Q: What surface does the binder cover? The target is an M10 family metallopeptidase C-terminal domain-containing protein from Hyphomicrobiales, possibly just one domain of it, and the binder is a nanobody.

Target sequence: GEGDDVMTGGNGNDTFVFAAGFGKDTITDFSAGAGATDIVQFDHTIFADYAAVLAAAAQVGADTIITVDADNSLTLKNVSLSNLHQDDFRFVS

Starting nanobody: QVQLQESGGGLVQAGGSLRLSCAASGSLVSVNPVTWYRQAPGKQREWVATMLASGLKMYASSVEGRFTLSRDNAKNTVYLQMNSLKPEDTAVYYCNLYRGYTPYWGQGTQVTVSS

Computed backbone of the complex, before any changes:
Amino acid sequence: GEGDDVMTGGNGNDTFVFAAGFGKDTITDFSAGAGATDIVQFDHTIFADYAAVLAAAAQVGADTIITVDADNSLTLKNVSLSNLHQDDFRFVS
Amino acid sequence: QVQLQESGGGLVQAGGSLRLSCAASGSLVSVNPVTWYRQAPGKQREWVATMLASGLKMYASSVEGRFTLSRDNAKNTVYLQMNSLKPEDTAVYYCNLYRGYTPYWGQGTQVTVSS
Repeated sequence: GEGDDVMTGGNGNDTFVFAAGFGKDTITDFSAGAGATDIVQFDHTIFADYAAVLAAAAQVGADTIITVDADNSLTLKNVSLSNLHQDDFRFVS
Repeated sequence: QVQLQESGGGLVQAGGSLRLSCAASGSLVSVNPVTWYRQAPGKQREWVATMLASGLKMYASSVEGRFTLSRDNAKNTVYLQMNSLKPEDTAVYYCNLYRGYTPYWGQGTQVTVSS
């Protein structure tokens, strides 16, 4: 929902879907990197492409935080920003 | 107002090197992420590399180990050093800068790698 959510994908490759107004969400076990890994899917109105995501991303301690605005952000727990890959993201209209 | 200008493209034989420059107006490269994209004829634009404001450098797998980002904040310029060039690297290279969430693009510079 639009509240602040904590998500765990578990086994396998997961897709986490975010629409405008998604709130402050956390993924606890995101598997970043090239190839067949977990995917974060954004509505294109949030981010148009991977470079837009990188522009909004910061390393905060052990975590990567992707900030849309004051009310909307995604925390990838224990994910180094340097391990993100373009394969980790999908952008849909 | 943000303006970007790419330069440094050209014709080079496979195995050669080129250095591309992305010069931004103002003092923007030290505080904003700068990205290189490329687009070959008939293909979608492909992410190549990003320099974050922090100085963290990220590369597409197809170029990692061959391409190197650097920046000169005094000249407000980001560089892409391209070594061990392959014909597959032939494309128009674009730089992009995000100020907040607004993207700004240059006009592109042609890189042609002959076999």

A: It covers an alanine-rich helix spanning the target's Y50 to A56, with D49 just before it. Flanking this are a strand around V68 and a stretch from L81 to Q86. Numbering is sequential along each chain, with no antibody scheme applied. All structures and outcomes here come from comparing computed models, not from measurement.

Q: The starting nanobody is our working design. Is a candidate with T50V, in CDR2, a better binder?

A: No, it is predicted to be poorer. The binder's T50 rests against the target's L54. Valine has nearly the same shape, with a methyl in place of the hydroxyl, yet the candidate has no reliable docked position. The contacts do not explain why.

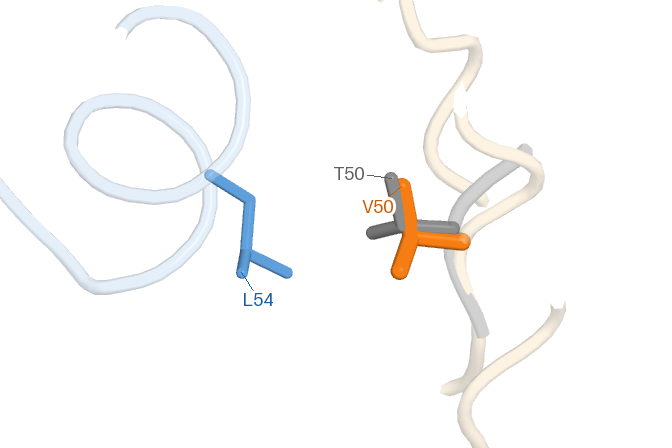
T50V beside the target's L54, with the old side chain in gray, the new one in orange and target residues in blue. In every panel, a dashed line is a polar contact in that particular model; the description keeps to bonds found in a majority of the models.

Q: Does the nanobody bind worse after P33F, in CDR1?

A: Yes, it is expected to bind worse. The binder's P33 sits against A55 on the target helix, while the phenylalanine version cannot be placed with confidence. A large ring may not fit there, and removing proline may also loosen the loop.

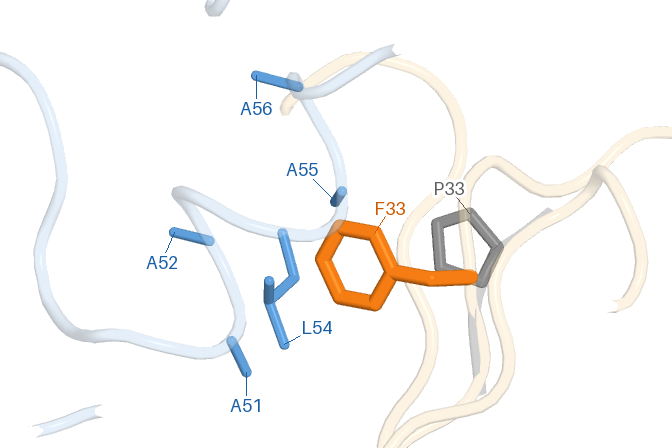
P33F laid onto the earlier design's pose, near the target's A51, A52, L54, A55 and A56.

Q: How does Y98M, in CDR3, look for binding?

A: Poor: modelled binding deteriorates. The binder's Y98 lies across the target's A51, A52 and A55, whose small side chains leave a fairly flat surface. With methionine, the arrangement of the complex is uncertain. It may be a weak substitute for a broad ring with a polar tip.

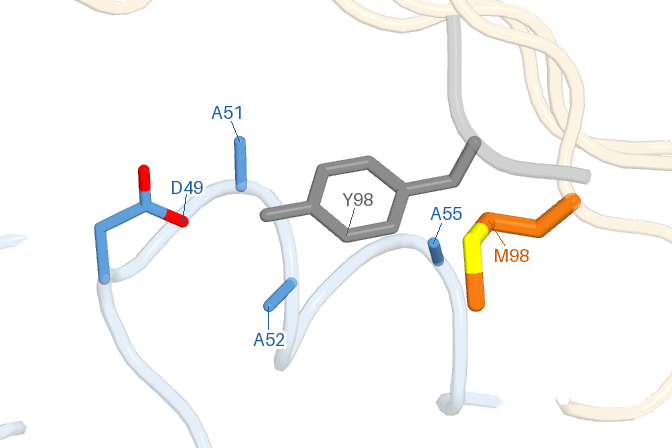
Y98M with the target's D49, A51, A52 and A55.

Q: Is binding worse or better with Y98V?

A: Worse, by prediction. No dependable binding geometry emerges here either. Valine is short and branches next to the backbone, so it probably cannot span the alanines that tyrosine covers. The working design is still the starting sequence.

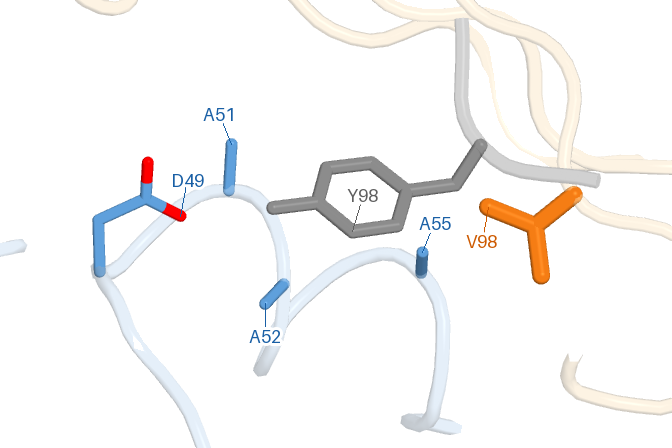
Y98V with the target's D49, A51, A52 and A55.

Q: What happens to binding if M58F is introduced in CDR2?

A: Predicted binding increases greatly, and this candidate becomes the working design. The binder's M58 touches the target's L54, S82 and L84, and phenylalanine keeps L54 and S82. Elsewhere, the binder's Y37 leaves the target's A51, its W47 leaves L54, and its S61 loses a hydrogen bond to H85. Those losses hardly explain a gain, but a rigid ring may sit better on L54 than a flexible chain does.

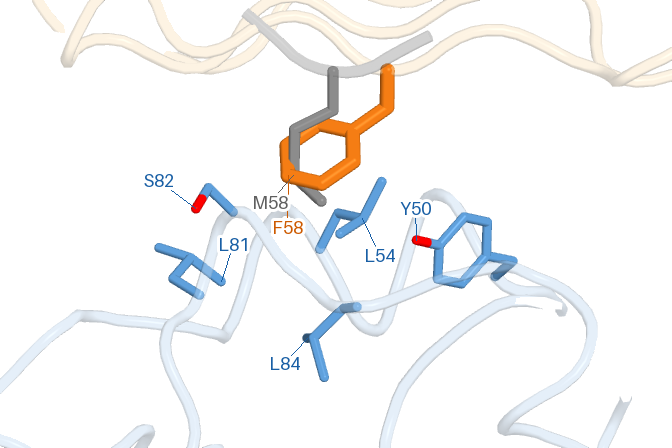
M58F among the target's Y50, L54, L81, S82 and L84.

Q: Were the binder to carry L52V, also in CDR2, how would it fare?

A: Likely worse than the working design. The binder's L52 bridges the target's L54 and L81. Valine, a carbon shorter, reaches only L54, which suggests that leucine's length is needed to cover both parts of this hydrophobic patch.

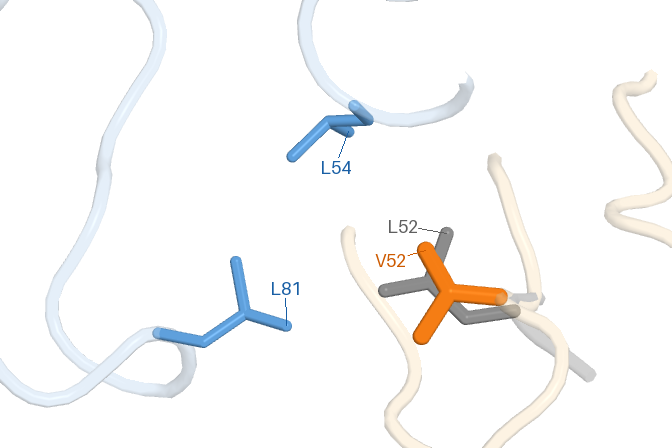
L52V with the target's L54 and L81.

Q: Is the Y98D version a better binder than the working design?

A: No, it is predicted to be much poorer. The binder's Y98 now lies on the target's A52 and A55, and the aspartate candidate has no trustworthy placement. A short, negatively charged side chain would cover little of those alanines and might be repelled by the target's nearby D49.

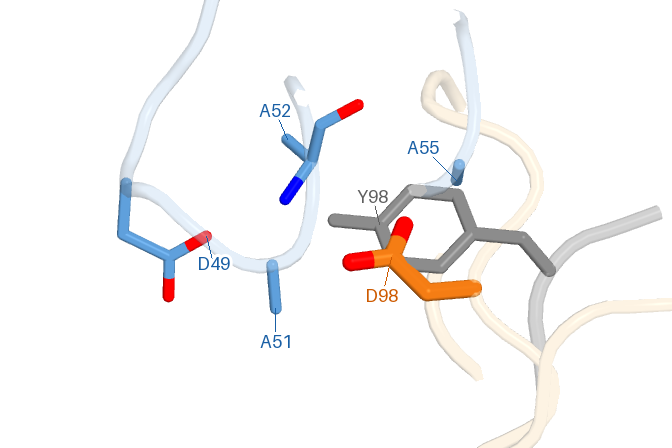
Y98D laid onto the earlier design's pose, near the target's D49, A51, A52 and A55.

Q: Is binding weaker after T35A, in CDR1?

A: Yes, far weaker in the models. The binder's T35 touches the target's A51. Alanine lacks threonine's branch, and how this candidate docks is unresolved. Threonine may fill a small space against the helix or help hold neighbouring binder side chains in place.

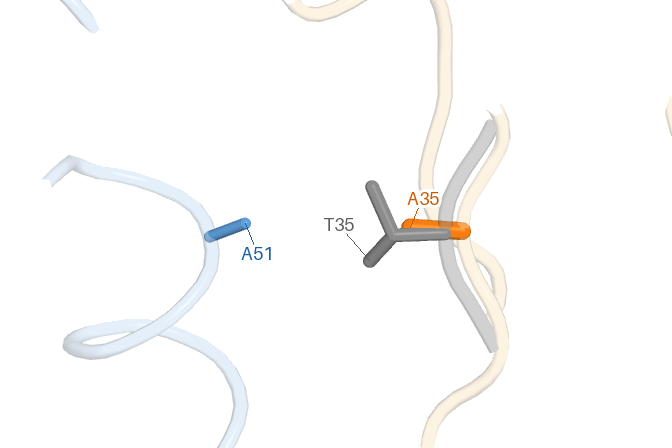
T35A laid onto the earlier design's pose, beside the target's A51.

Q: What is the outlook for Y101W, in CDR3?

A: Very poor, with a steep fall in computed binding. In the working design, the binder's Y101 leans on V68 of the target strand. Tryptophan meets A56 and T67 instead. The larger ring still finds the target, but apparently in a less suitable position, and it lacks tyrosine's hydroxyl.

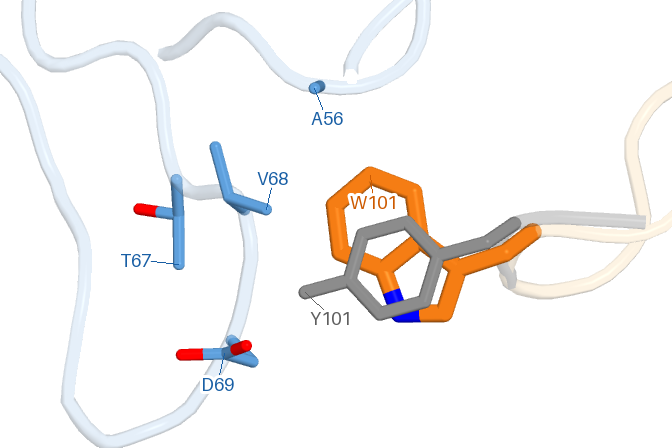
Y101W with the target's A56, T67, V68 and D69.

Q: Is binding to the target worse or better with F58W?

A: Much worse, according to the prediction. The binder's F58 contacts the target's L54 and S82. Tryptophan keeps L54, trades S82 for L81 and forms a hydrogen bond to the backbone of L84. That sounds favorable, so the contacts do not account for the drop. The bulkier ring may be hard to accommodate.

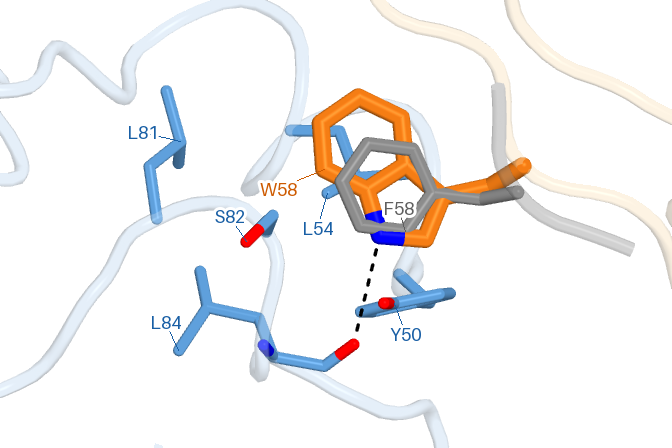
F58W among the target's Y50, L54, L81, S82 and L84.

Q: Suppose T35N goes in. What happens to binding?

A: Expected binding decreases sharply. Asparagine only grazes the target's A51, where threonine makes firm contact. The binder's S61 regains its hydrogen bond to the target's H85, but the binder's Y98 comes off the target's A52 and A55. Together with the alanine result, this suggests that threonine's compact, branched shape helps seat the helix in this design.

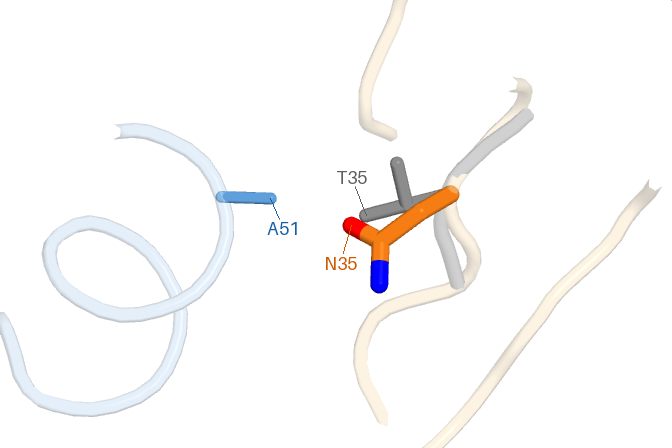
T35N beside the target's A51.

Q: How would a binder with F58V fare?

A: Likely far worse than the working design. Phenylalanine's contacts with the target's L54 and S82 give way to a complex too uncertain to interpret. Valine is probably too short to cover that patch. Since tryptophan also does badly, the position seems to favor an intermediate size.

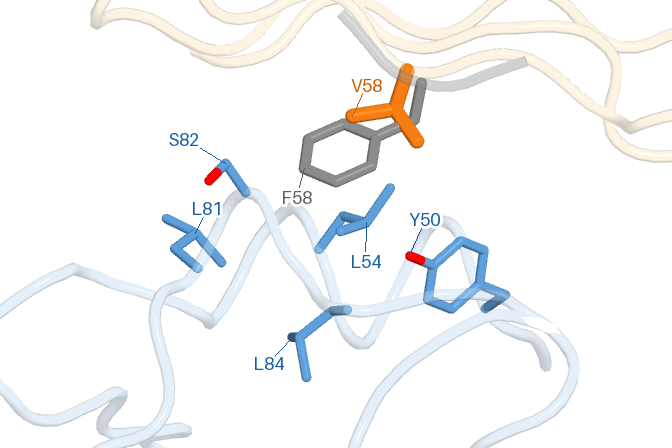
F58V among the target's Y50, L54, L81, S82 and L84.

Q: Does T50I give a better binder?

A: Yes, it is predicted to be better, and it joins M58F in the working design. The binder's T50 touches only the target's L54, whereas isoleucine reaches A55 too. Valine did worse in the starting design, so the extra reach may matter more than simply removing the hydroxyl.

The interface also shifts. The binder's W47 gains the target's D49 and A51 while leaving Q86, and its Y101 gains D69. The binder's T35 loses contact with A51, and its F58 with S82.

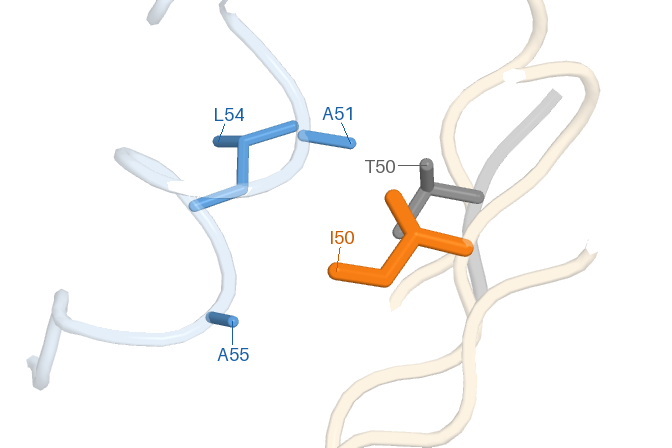
T50I with the target's A51, L54 and A55.

Q: Does the nanobody bind worse after Y98R?

A: No, it is modelled to bind better, so this replacement is carried forward too. By this stage the binder's Y98 touches only the target's A55. Arginine lies along A55 and A56 and forms hydrogen bonds to the backbone of T67 and V68, while the binder's Y101 picks up the target's A70. Arginine's long stem can cross the helix and present hydrogen-bond donors to the strand, a combination that methionine, valine and aspartate cannot offer.

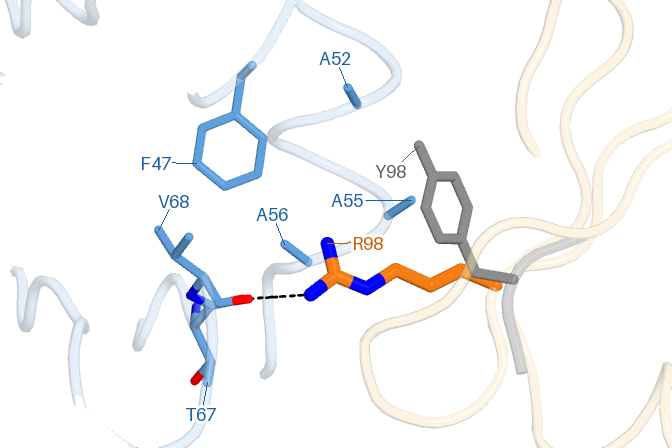
Y98R with the target's F47, A52, A55, A56, T67 and V68.

Q: How does R98F look?

A: Very poor: predicted binding deteriorates badly, and the candidate lacks a credible docked arrangement. Phenylalanine could in principle cover the target's alanines, but its ring cannot replace arginine's hydrogen bonds to the backbone of T67 and V68. That supports the idea that a polar tip matters here.

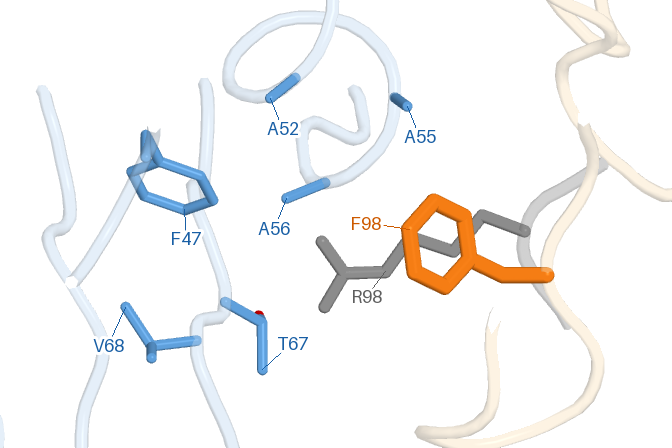
R98F laid onto the earlier design's pose, near the target's F47, A52, A55, A56, T67 and V68.

Q: Is binding worse or better with Y101K?

A: Far worse, as computed. The binder's Y101 now spreads over the target's T67, D69 and A70. Lysine might seem a natural partner for the acidic D69, but no convincing complex results. A flexible, charged chain probably cannot replace the flat ring, although tryptophan shows that not every ring will do.

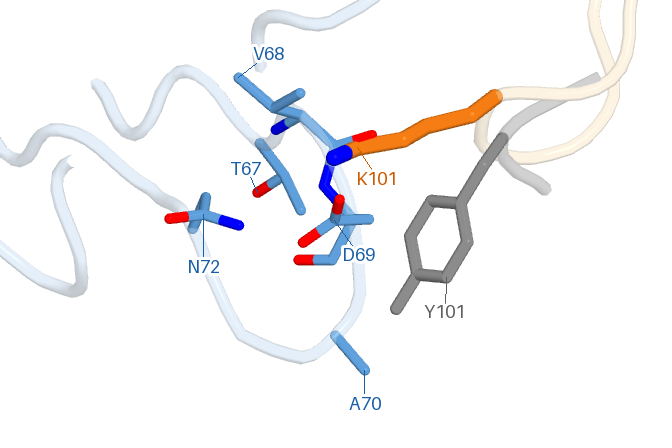
Y101K laid onto the earlier design's pose, near the target's T67, V68, D69, A70 and N72.

Q: What happens to binding with L56R, in CDR2?

A: Predicted binding decreases. Both leucine and arginine at the binder's position 56 touch the target's S82, and the differences appear elsewhere. The binder's L52 loses the target's L81, and its R98 loses the hydrogen bond to the V68 backbone. The longer, charged side chain may nudge the whole nanobody out of position.

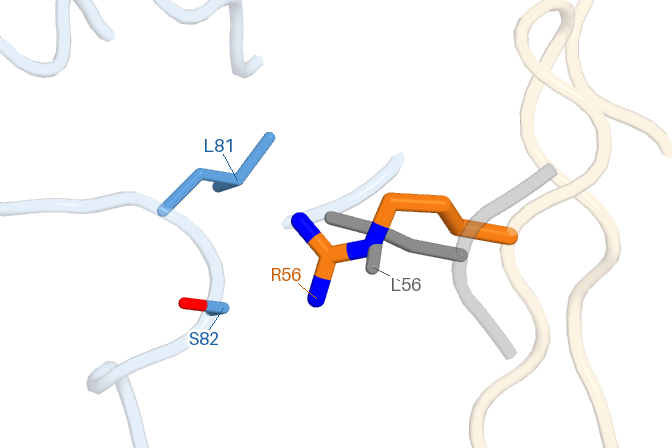
L56R with the target's L81 and S82.

Q: Were the binder to return to methionine with F58M, how would it fare?

A: Likely worse than the working design, so phenylalanine stays. Either side chain contacts the target's L54, leaving the difference unexplained by contacts alone. The result agrees with the earlier M58F comparison and suggests that the ring's shape still helps with I50 and R98 present.

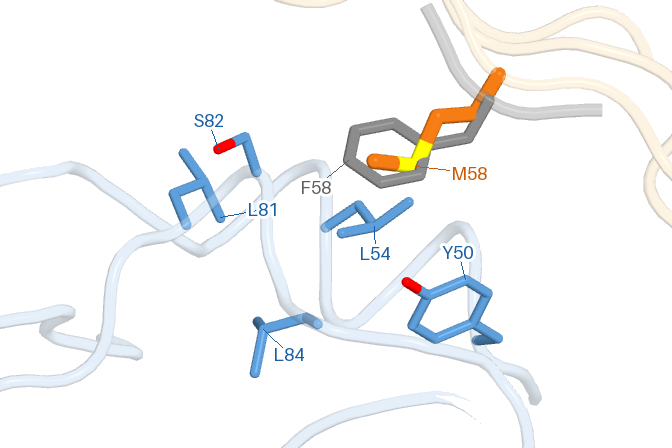
F58M among the target's Y50, L54, L81, S82 and L84.

Q: Which design is best overall?

A: The one carrying T50I, M58F and Y98R. It is predicted to bind far better than the starting nanobody, and its interface is modelled with confidence.

Final nanobody: QVQLQESGGGLVQAGGSLRLSCAASGSLVSVNPVTWYRQAPGKQREWVAIMLASGLKFYASSVEGRFTLSRDNAKNTVYLQMNSLKPEDTAVYYCNLRRGYTPYWGQGTQVTVSS

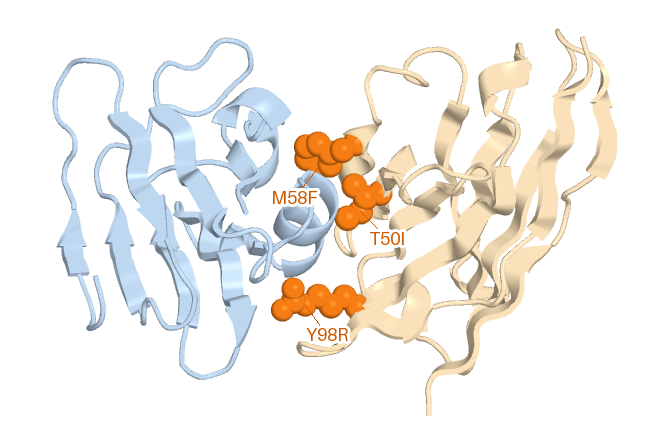
The whole final complex, with the target in pale blue, the binder in pale orange and side chains that differ from the start as orange spheres.

Q: What does this target want from a binder?

A: The predictions favor fitted hydrophobic side chains around the target's L54 and A55. On the binder, that means isoleucine at 50 to reach both, leucine at 52 to bridge L54 and L81, and phenylalanine at 58 against L54. The binder's P33 rests on A55, and its L56 on S82.

Toward the target strand, they favor arginine at binder position 98, crossing the helix to bond with the T67 and V68 backbone, and tyrosine at 101, lying over T67, D69 and A70. At the start of the helix, the nanobody framework supplies Y37, hydrogen-bonded to the target's D49, and W47, against D49, Y50 and A51, though neither is tested by replacement.

The predictions argue against valine at binder positions 50, 52 and 58, methionine at 58, bulkier rings at 33, 58 and 101, and short or purely nonpolar side chains at 98. Positive charge is disfavored as arginine at 56 or lysine at 101. Threonine is preferred to alanine or asparagine at 35, although that comparison predates the loss of its direct contact with the target.